Our target is a putative Se/S carrier protein-like domain-containing protein from Eubacteriales: MDCLAVYDSGNYTIKMCRHFEKKGYAFEVISLPCKIAHTGCSYCLKFPEEYKDMVVAESKAMNYPVRYLYRVVKGHLKNTYEKIPL

Our starting binder is a nanobody of 119 residues: DVQLVESGGGLVQAGGSLRLSCAASGFTLRYFVMYWGRQAPGKGREWVSGIISARGTTYYADSVKGRFTISRDNAKNTLYLQMNNLKPEDTALYYCARLDPNRPGSFYWGQGTQVTVSS

Modelled complex:
Amino acid sequence: MDCLAVYDSGNYTIKMCRHFEKKGYAFEVISLPCKIAHTGCSYCLKFPEEYKDMVVAESKAMNYPVRYLYRVVKGHLKNTYEKIPL
Amino acid sequence: DVQLVESGGGLVQAGGSLRLSCAASGFTLRYFVMYWGRQAPGKGREWVSGIISARGTTYYADSVKGRFTISRDNAKNTLYLQMNNLKPEDTALYYCARLDPNRPGSFYWGQGTQVTVSS
Repeated sequence: MDCLAVYDSGNYTIKMCRHFEKKGYAFEVISLPCKIAHTGCSYCLKFPEEYKDMVVAESKAMNYPVRYLYRVVKGHLKNTYEKIPL
Repeated sequence: DVQLVESGGGLVQAGGSLRLSCAASGFTLRYFVMYWGRQAPGKGREWVSGIISARGTTYYADSVKGRFTISRDNAKNTLYLQMNNLKPEDTALYYCARLDPNRPGSFYWGQGTQVTVSS
């Protein structure tokens, strides 16, 4: 399953994406799905759930803590999103 | 149990084409930066090509630009290198590689597949 990490800003999302690229990961910056967006256009980091603890811990260590974390639950026609407590 | 298994090498005439395959297991290929490298006999290893972002941003060494194309099939968990207009100087052992995120500067490598280009 994939996870979505939401940061306070798109700049933090991009910086963390580049950090993981330097470590050899190919994680992805995507638009936050409308189902879980509260206001405006936002970005999030998409990555496999198995790296969830690494992403949260390293984001905090770089002073760009994850604000919200979601699990992508794939359906036949549409995805749903489960909030993961931090 | 990261494993990388290259195939598709062989003997080919100059100007010919080959497609190399790298079957990955123990990880999901699309979530990692992937490279092709080569080593000619008595020479150092050189990087040939890579897919360096999730969006599929690619890298090519100048010596292969316009002739080689890197690609992947995420459903088959397989990396490819299409090699066209081959030259004798392309003769080498070709291998795919993945960076080890836990050991800086270290790679997981396959055993490689031999490409021999005759004039």

The site on the target centres on a short stretch running from helical Glu21 and Lys23, through a loop of Gly24, Tyr25, Ala26 and Phe27, to Glu28 on a strand. Strand residues Asp2, Lys46, Phe47 and Pro48 and loop residue Tyr51 complete it. We number each chain sequentially, without an antibody scheme.

Every structure and binding outcome here is a computed prediction, not a measurement. The starting nanobody, our first working design, has no reliable placement on the target.

## Candidate 1

Adding F32Q+P101K to the binder is predicted to make binding weaker. An aromatic ring in CDR1 and a proline in CDR3 give way to flexible, polar side chains. Neither version docks convincingly, so contacts cannot tell us why.

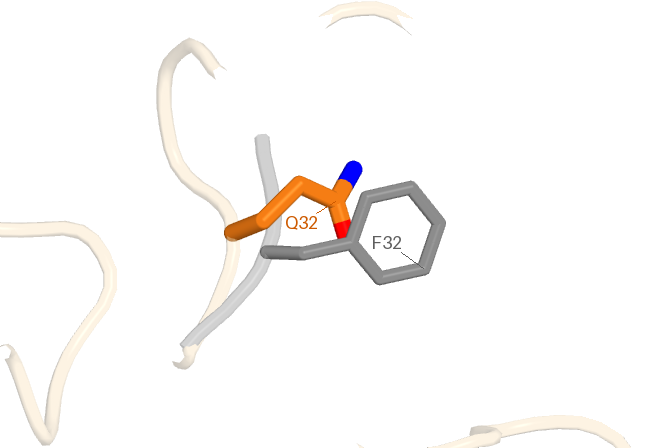
F32Q, with the old binder laid onto the new pose, the old side chain gray and the new one orange; target residues, blue elsewhere, are too distant to appear. Each close-up shows one of several predicted models, with close polar atoms joined by dashes; the discussion ignores those that don't recur across predictions.

## Candidate 2

With V33Q+I52R, the binder is expected to bind the target more avidly. Now we have a defined complex. In CDR1, Gln33 rests on target Gly24, their backbones share a hydrogen bond, and the glutamine side chain makes another to the backbone of target Glu21. Arg52, in CDR2, only grazes that glutamate. We cannot divide the credit, and both substitutions enter the working design.

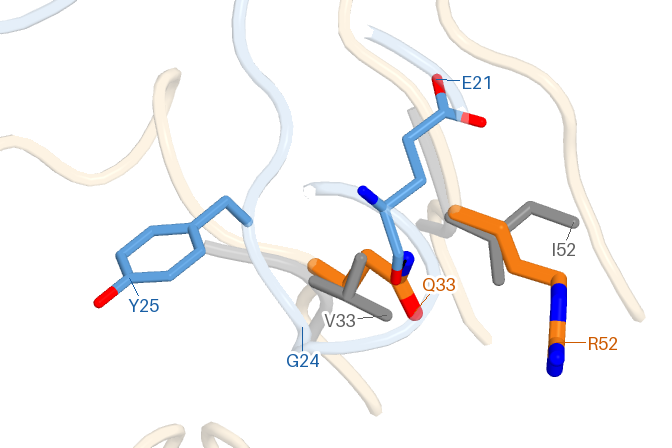
V33Q+I52R beside target Glu21, Gly24 and Tyr25.

## Candidate 3

If F32L+S53V is made, binding to the target is predicted to be much poorer. Beforehand, binder Phe32 lies against target Tyr25 and Tyr51, while binder Ser53 brushes target Glu21 and Ala26. Afterwards, the placement becomes uncertain. Leucine may be a poor substitute for a flat ring among tyrosines, though the valine could also contribute.

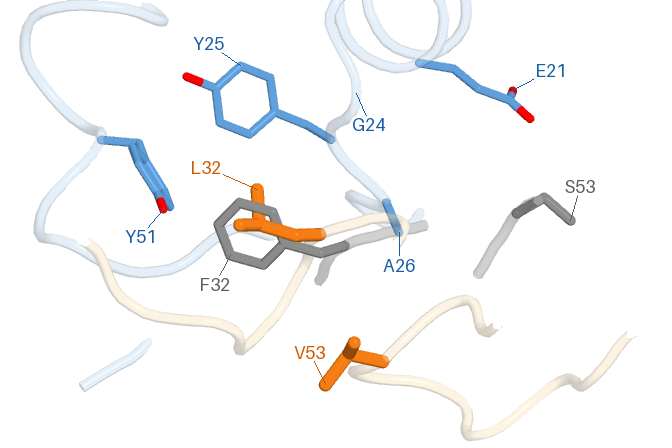
F32L+S53V with target Glu21, Tyr25, Ala26 and Tyr51.

## Candidate 4

Adding Q33G+P101V is expected to make binding far weaker. The working design uses Gln33 to hold target Glu21 and Gly24, and Pro101 to touch target Tyr25; this candidate has no dependable docking at all. Glycine removes a side chain and loosens the backbone, which could unsettle CDR1.

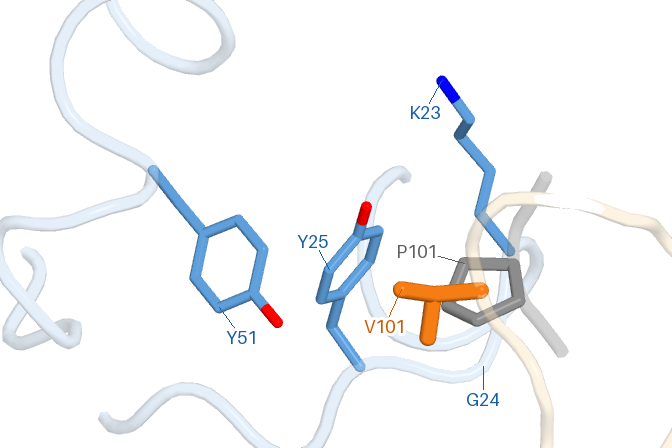
P101V near target Lys23, Gly24, Tyr25 and Tyr51.

## Candidate 5

With P101V alone, the binder is predicted to bind the target about as before. Valine, compact and nonpolar like proline, keeps the contact with target Tyr25 and adds Gly24. That points to the glycine, alone or in combination, as the previous candidate's problem. We keep Pro101.

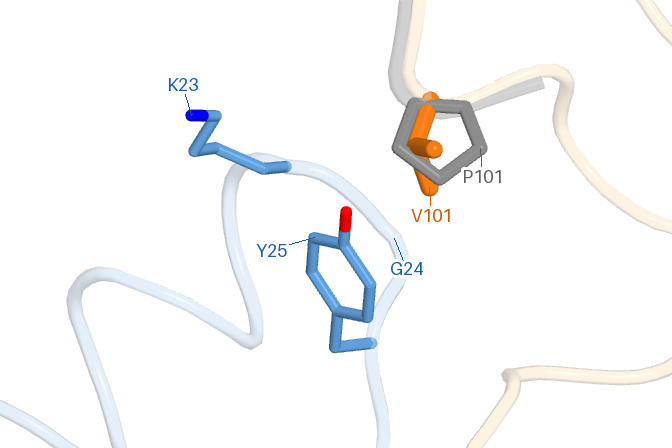
P101V against target Lys23, Gly24 and Tyr25.

## Candidate 6

If Y31W is made, modelled binding is much better. The binder's Tyr31, in CDR1, hydrogen-bonds to target Asp2 and lies against Asp2, Phe27, Phe47 and Pro48. Tryptophan gives up that hydrogen bond, keeps the last three contacts and reaches target Lys46. The backbone hydrogen bond to target Ala26 stays. The larger indole presumably covers this mostly hydrophobic patch more fully, and Trp31 joins the working design.

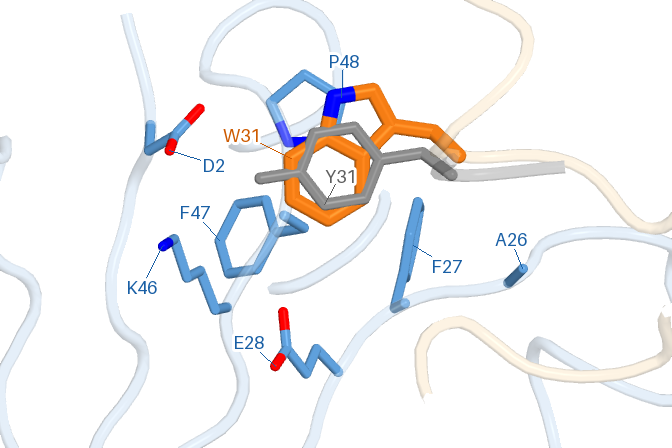
Y31W among target Asp2, Phe27, Lys46, Phe47 and Pro48.

## Candidate 7

Adding Q33Y+P101W is predicted to weaken binding greatly. Binder Gln33 sits close against target Gly24, and binder Pro101 against target Lys23 and Tyr25. With bulky rings at both positions, no clear binding mode emerges. Crowding is plausible, but we cannot assign it to either ring.

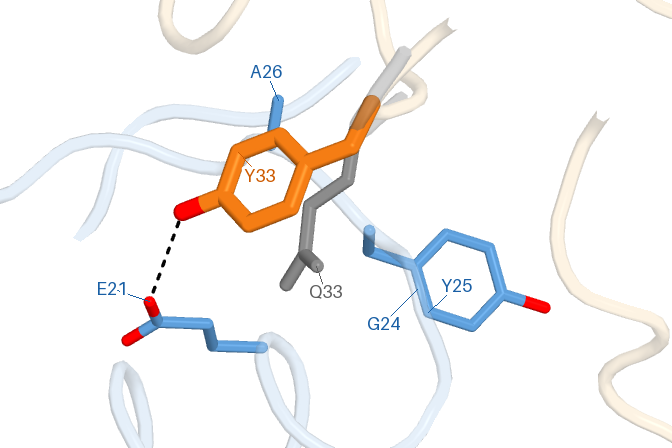
Q33Y beside target Glu21, Gly24, Tyr25 and Ala26.

## Candidate 8

With W31Y+P101R, the binder is expected to bind far less avidly. Tyrosine regains the hydrogen bond to target Asp2 but loses Lys46. Arginine keeps target Tyr25 but loses Lys23, whose positive charge it shares. Elsewhere, binder Arg30 gains a salt bridge to target Asp2, and binder Phe32 meets target Tyr51, apparently without making up the difference.

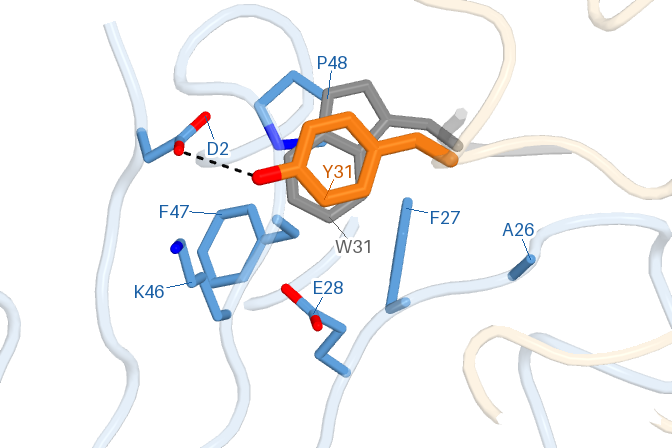
W31Y with target Asp2, Phe27, Lys46, Phe47 and Pro48.

## Candidate 9

If Q33N+S53E is made, computed binding is poorer. The shorter asparagine retains the backbone bond to target Gly24 but loses the bond to Glu21. The new glutamate in CDR2 lands near target Glu28, where like charges probably repel. The predicted loss comes despite new contacts, including a salt bridge from binder Arg52 to target Glu21.

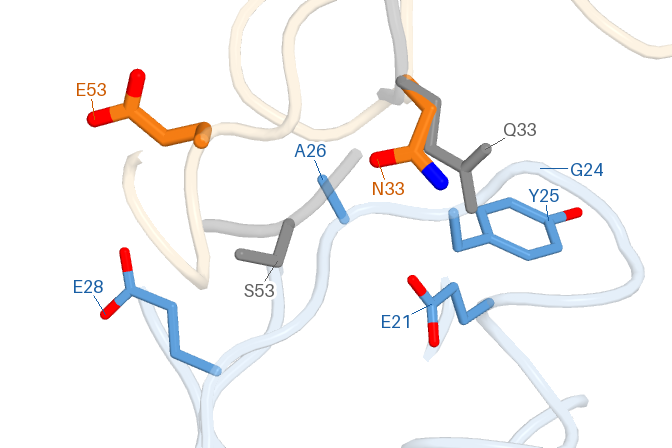
Q33N+S53E near target Glu21, Gly24 and Glu28.

## Candidate 10

Adding S53T+D100E is expected to make binding weaker. Threonine skims target Glu21 and Ala26 just as serine does. In CDR3, Asp100 has a faint contact with target Lys23, while glutamate finds no lasting partner. These small differences do not readily explain the result.

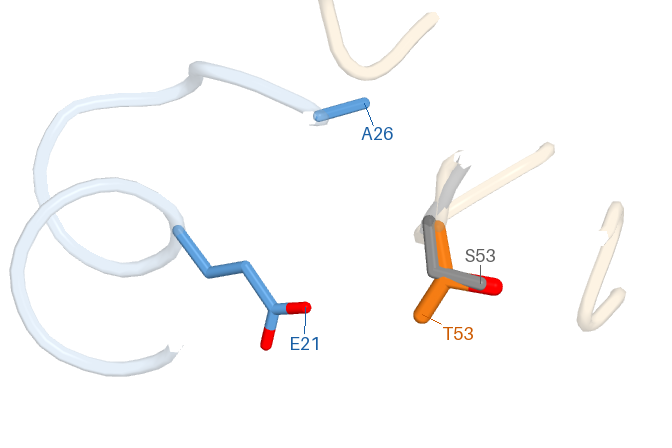
S53T beside target Glu21 and Ala26.

## Candidate 11

With Q33V+P101V, the binder is predicted to bind much as before. Notice that its Val33 loses the hydrogen bond to target Glu21 yet keeps both the packing and the backbone bond at Gly24. Binder Val101 touches target Gly24 and Tyr25, while binder Trp31 and Arg52 gain packing on target Glu28 and Glu21, respectively. So the glutamine's extra bond seems dispensable in this setting. The working design stays unchanged.

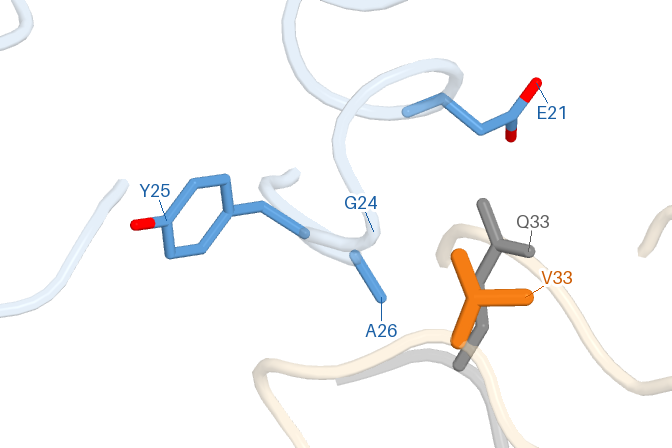
Q33V with target Glu21, Gly24, Tyr25 and Ala26.

## Candidate 12

If L99P+F107Y is made, binding is expected to be better. Both substitutions lie in CDR3. Proline rests on target Gly24, as leucine does, and neither ring at binder position 107 consistently reaches the target. The contacts leave the gain unexplained, although proline might stiffen the loop in a useful shape. We carry both forward.

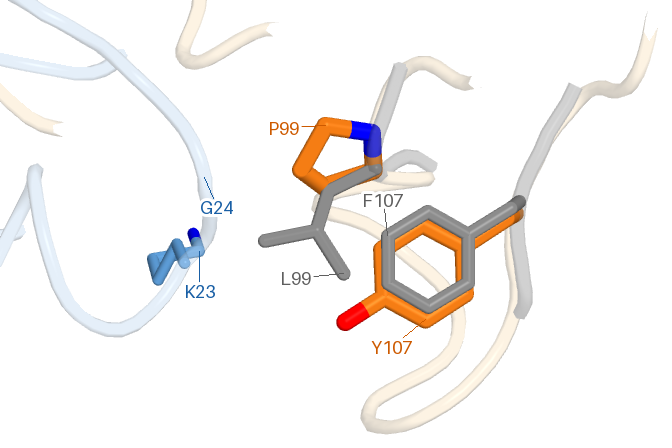
L99P+F107Y with target Lys23 and Gly24.

## Candidate 13

Adding W31Y+Q33I makes modelled binding much weaker. In the working design, Trp31 covers target Asp2, Phe27, Lys46, Phe47 and Pro48. Tyrosine bonds to Asp2, but its packing shrinks to Phe27 and Pro48. Isoleucine keeps hold of target Gly24 and touches Glu21 without a hydrogen bond. Both losses may matter.

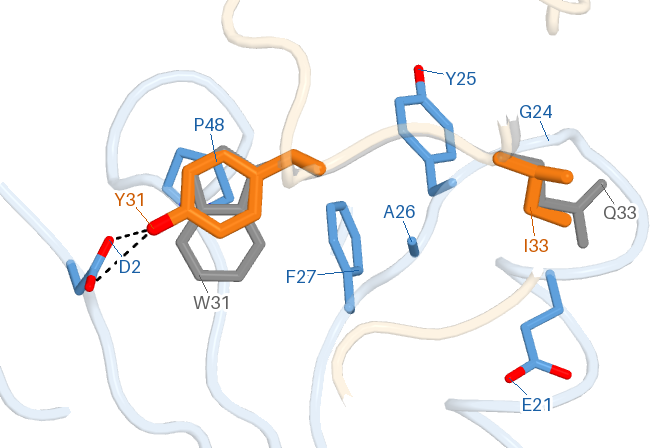
W31Y+Q33I among target Asp2, Glu21, Gly24, Phe27 and Pro48.

## Candidate 14

With P101L, the binder is predicted to bind less avidly. Leucine keeps target Tyr25 and trades Lys23 for Gly24, while binder Phe32 gains target Tyr51. Valine reaches the same partners as leucine with no evident penalty, so perhaps this position simply prefers a compact side chain.

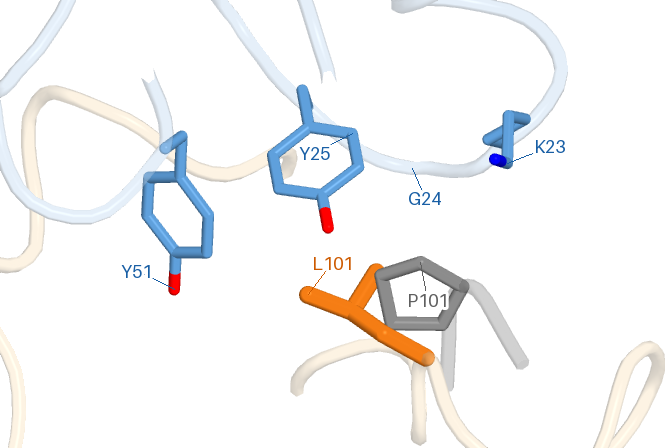
P101L near target Lys23, Gly24, Tyr25 and Tyr51.

## Candidate 15

If W31Y+P99Q is made, binding is expected to be far poorer. Tyrosine again loses target Lys46 and Phe47. The new glutamine still touches target Gly24, and binder Gln33 even adds a hydrogen bond to the backbone of target Tyr25. Reduced aromatic coverage, perhaps with a looser CDR3, seems to outweigh that bond.

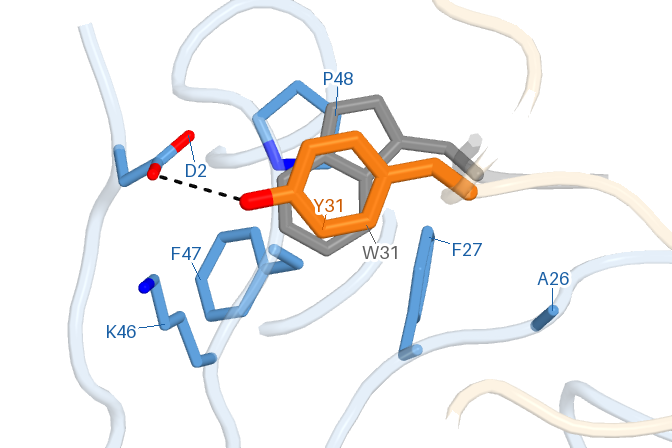
W31Y beside target Phe27, Lys46, Phe47 and Pro48.

## Candidate 16

Adding F32T+A54W weakens computed binding sharply. Where binder Phe32 leans on target Tyr25, threonine only grazes the loop from Gly24 to Ala26. In CDR2, tryptophan extends alanine's contact with target Glu28 to Phe27 and Val29. Either that extra surface cannot replace the lost ring, or its bulk carries a cost of its own; this pair cannot tell us which.

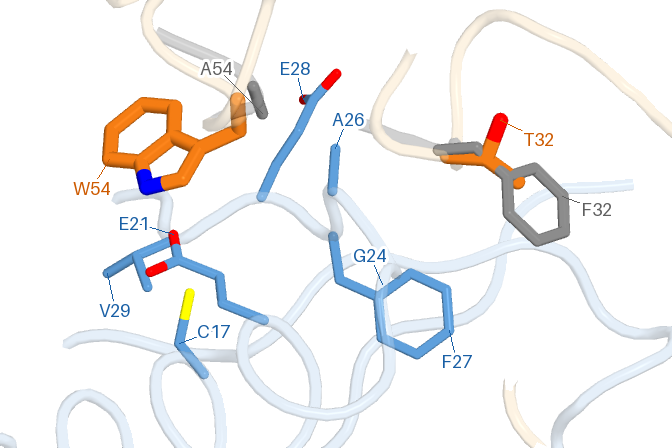
F32T+A54W with target Gly24, Ala26, Phe27, Glu28 and Val29.

## Candidate 17

With W31Y alone, the binder is expected to bind less avidly. Tyrosine keeps most of the indole's partners and hydrogen-bonds to target Asp2, but it misses Lys46. This isolated reversal supports the idea that broad coverage is worth more here than the polar bond. It also suggests that Q33I and P99Q add to the larger losses in candidates 13 and 15.

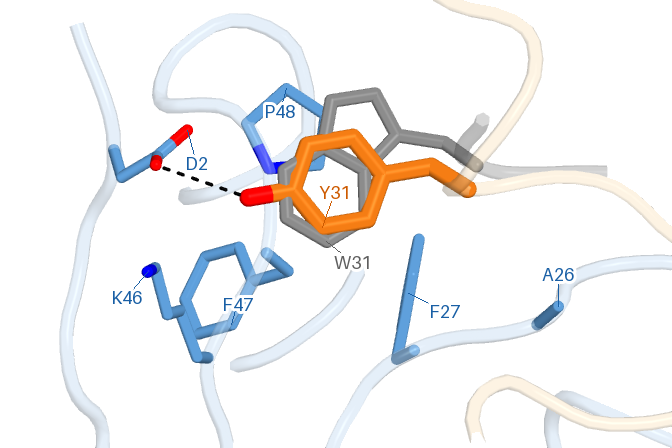
W31Y among target Asp2, Ala26, Phe27, Lys46, Phe47 and Pro48.

## Candidate 18

If W31Y+F32Y is made, binding is predicted to be much poorer. Binder Tyr31 again misses target Lys46, while binder Tyr32 stays on target Tyr25 and hydrogen-bonds to Tyr51. Binder Arg30 switches its salt bridge from target Glu28 to Asp2. The predicted loss exceeds that of W31Y alone, so the extra hydroxyl may shift CDR1 unfavorably.

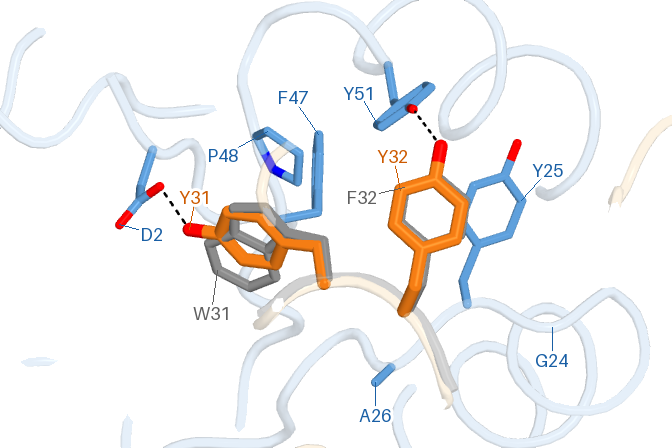
W31Y+F32Y near target Asp2, Tyr25, Phe47, Pro48 and Tyr51.

## What the target asks of a binder

The best design overall carries Y31W+V33Q+I52R+L99P+F107Y and is predicted to bind far better than the start: DVQLVESGGGLVQAGGSLRLSCAASGFTLRWFQMYWGRQAPGKGREWVSGIRSARGTTYYADSVKGRFTISRDNAKNTLYLQMNNLKPEDTALYYCARPDPNRPGSYYWGQGTQVTVSS

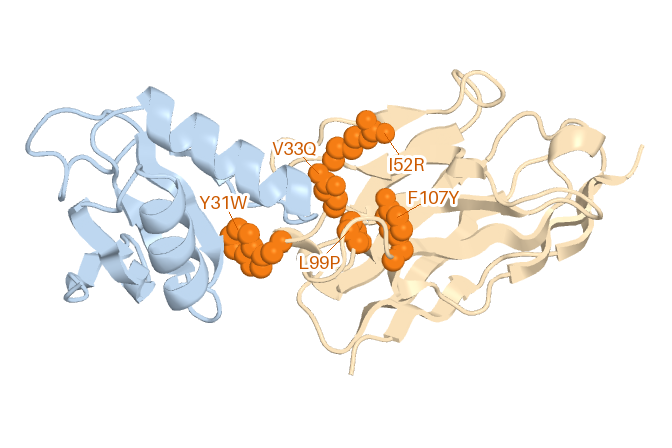
The final complex, with the target pale blue, the binder pale orange and the side chains that differ from the start as orange spheres.

The predictions favor an interface led by CDR1, with binder positions 31 and 33 bonded backbone to backbone with target Ala26 and Gly24. Position 31 does best with tryptophan spread over the target's Phe27, Lys46, Phe47 and Pro48. Binder position 32 favors phenylalanine against target Tyr25, and position 33 suits glutamine, with valine tolerated. Alongside, binder Arg30 pairs with target Glu28, which binder Ala54 also touches.

In CDR3, the models favor proline at 99 over target Gly24, and compact proline or valine at 101 against target Tyr25. The binder's Arg52, Pro99 and Tyr107 each arrive in a pair, so their individual worth remains open.

The predictions argue against shrinking the binder's Trp31 or putting leucine at 101. With less certainty, because the substitutions are paired, they also discourage replacing its Phe32, placing glycine or a large ring at 33, and bringing a negative charge near target Glu28. On this surface, an added hydrogen bond or salt bridge is not expected to repay the loss of good aromatic packing.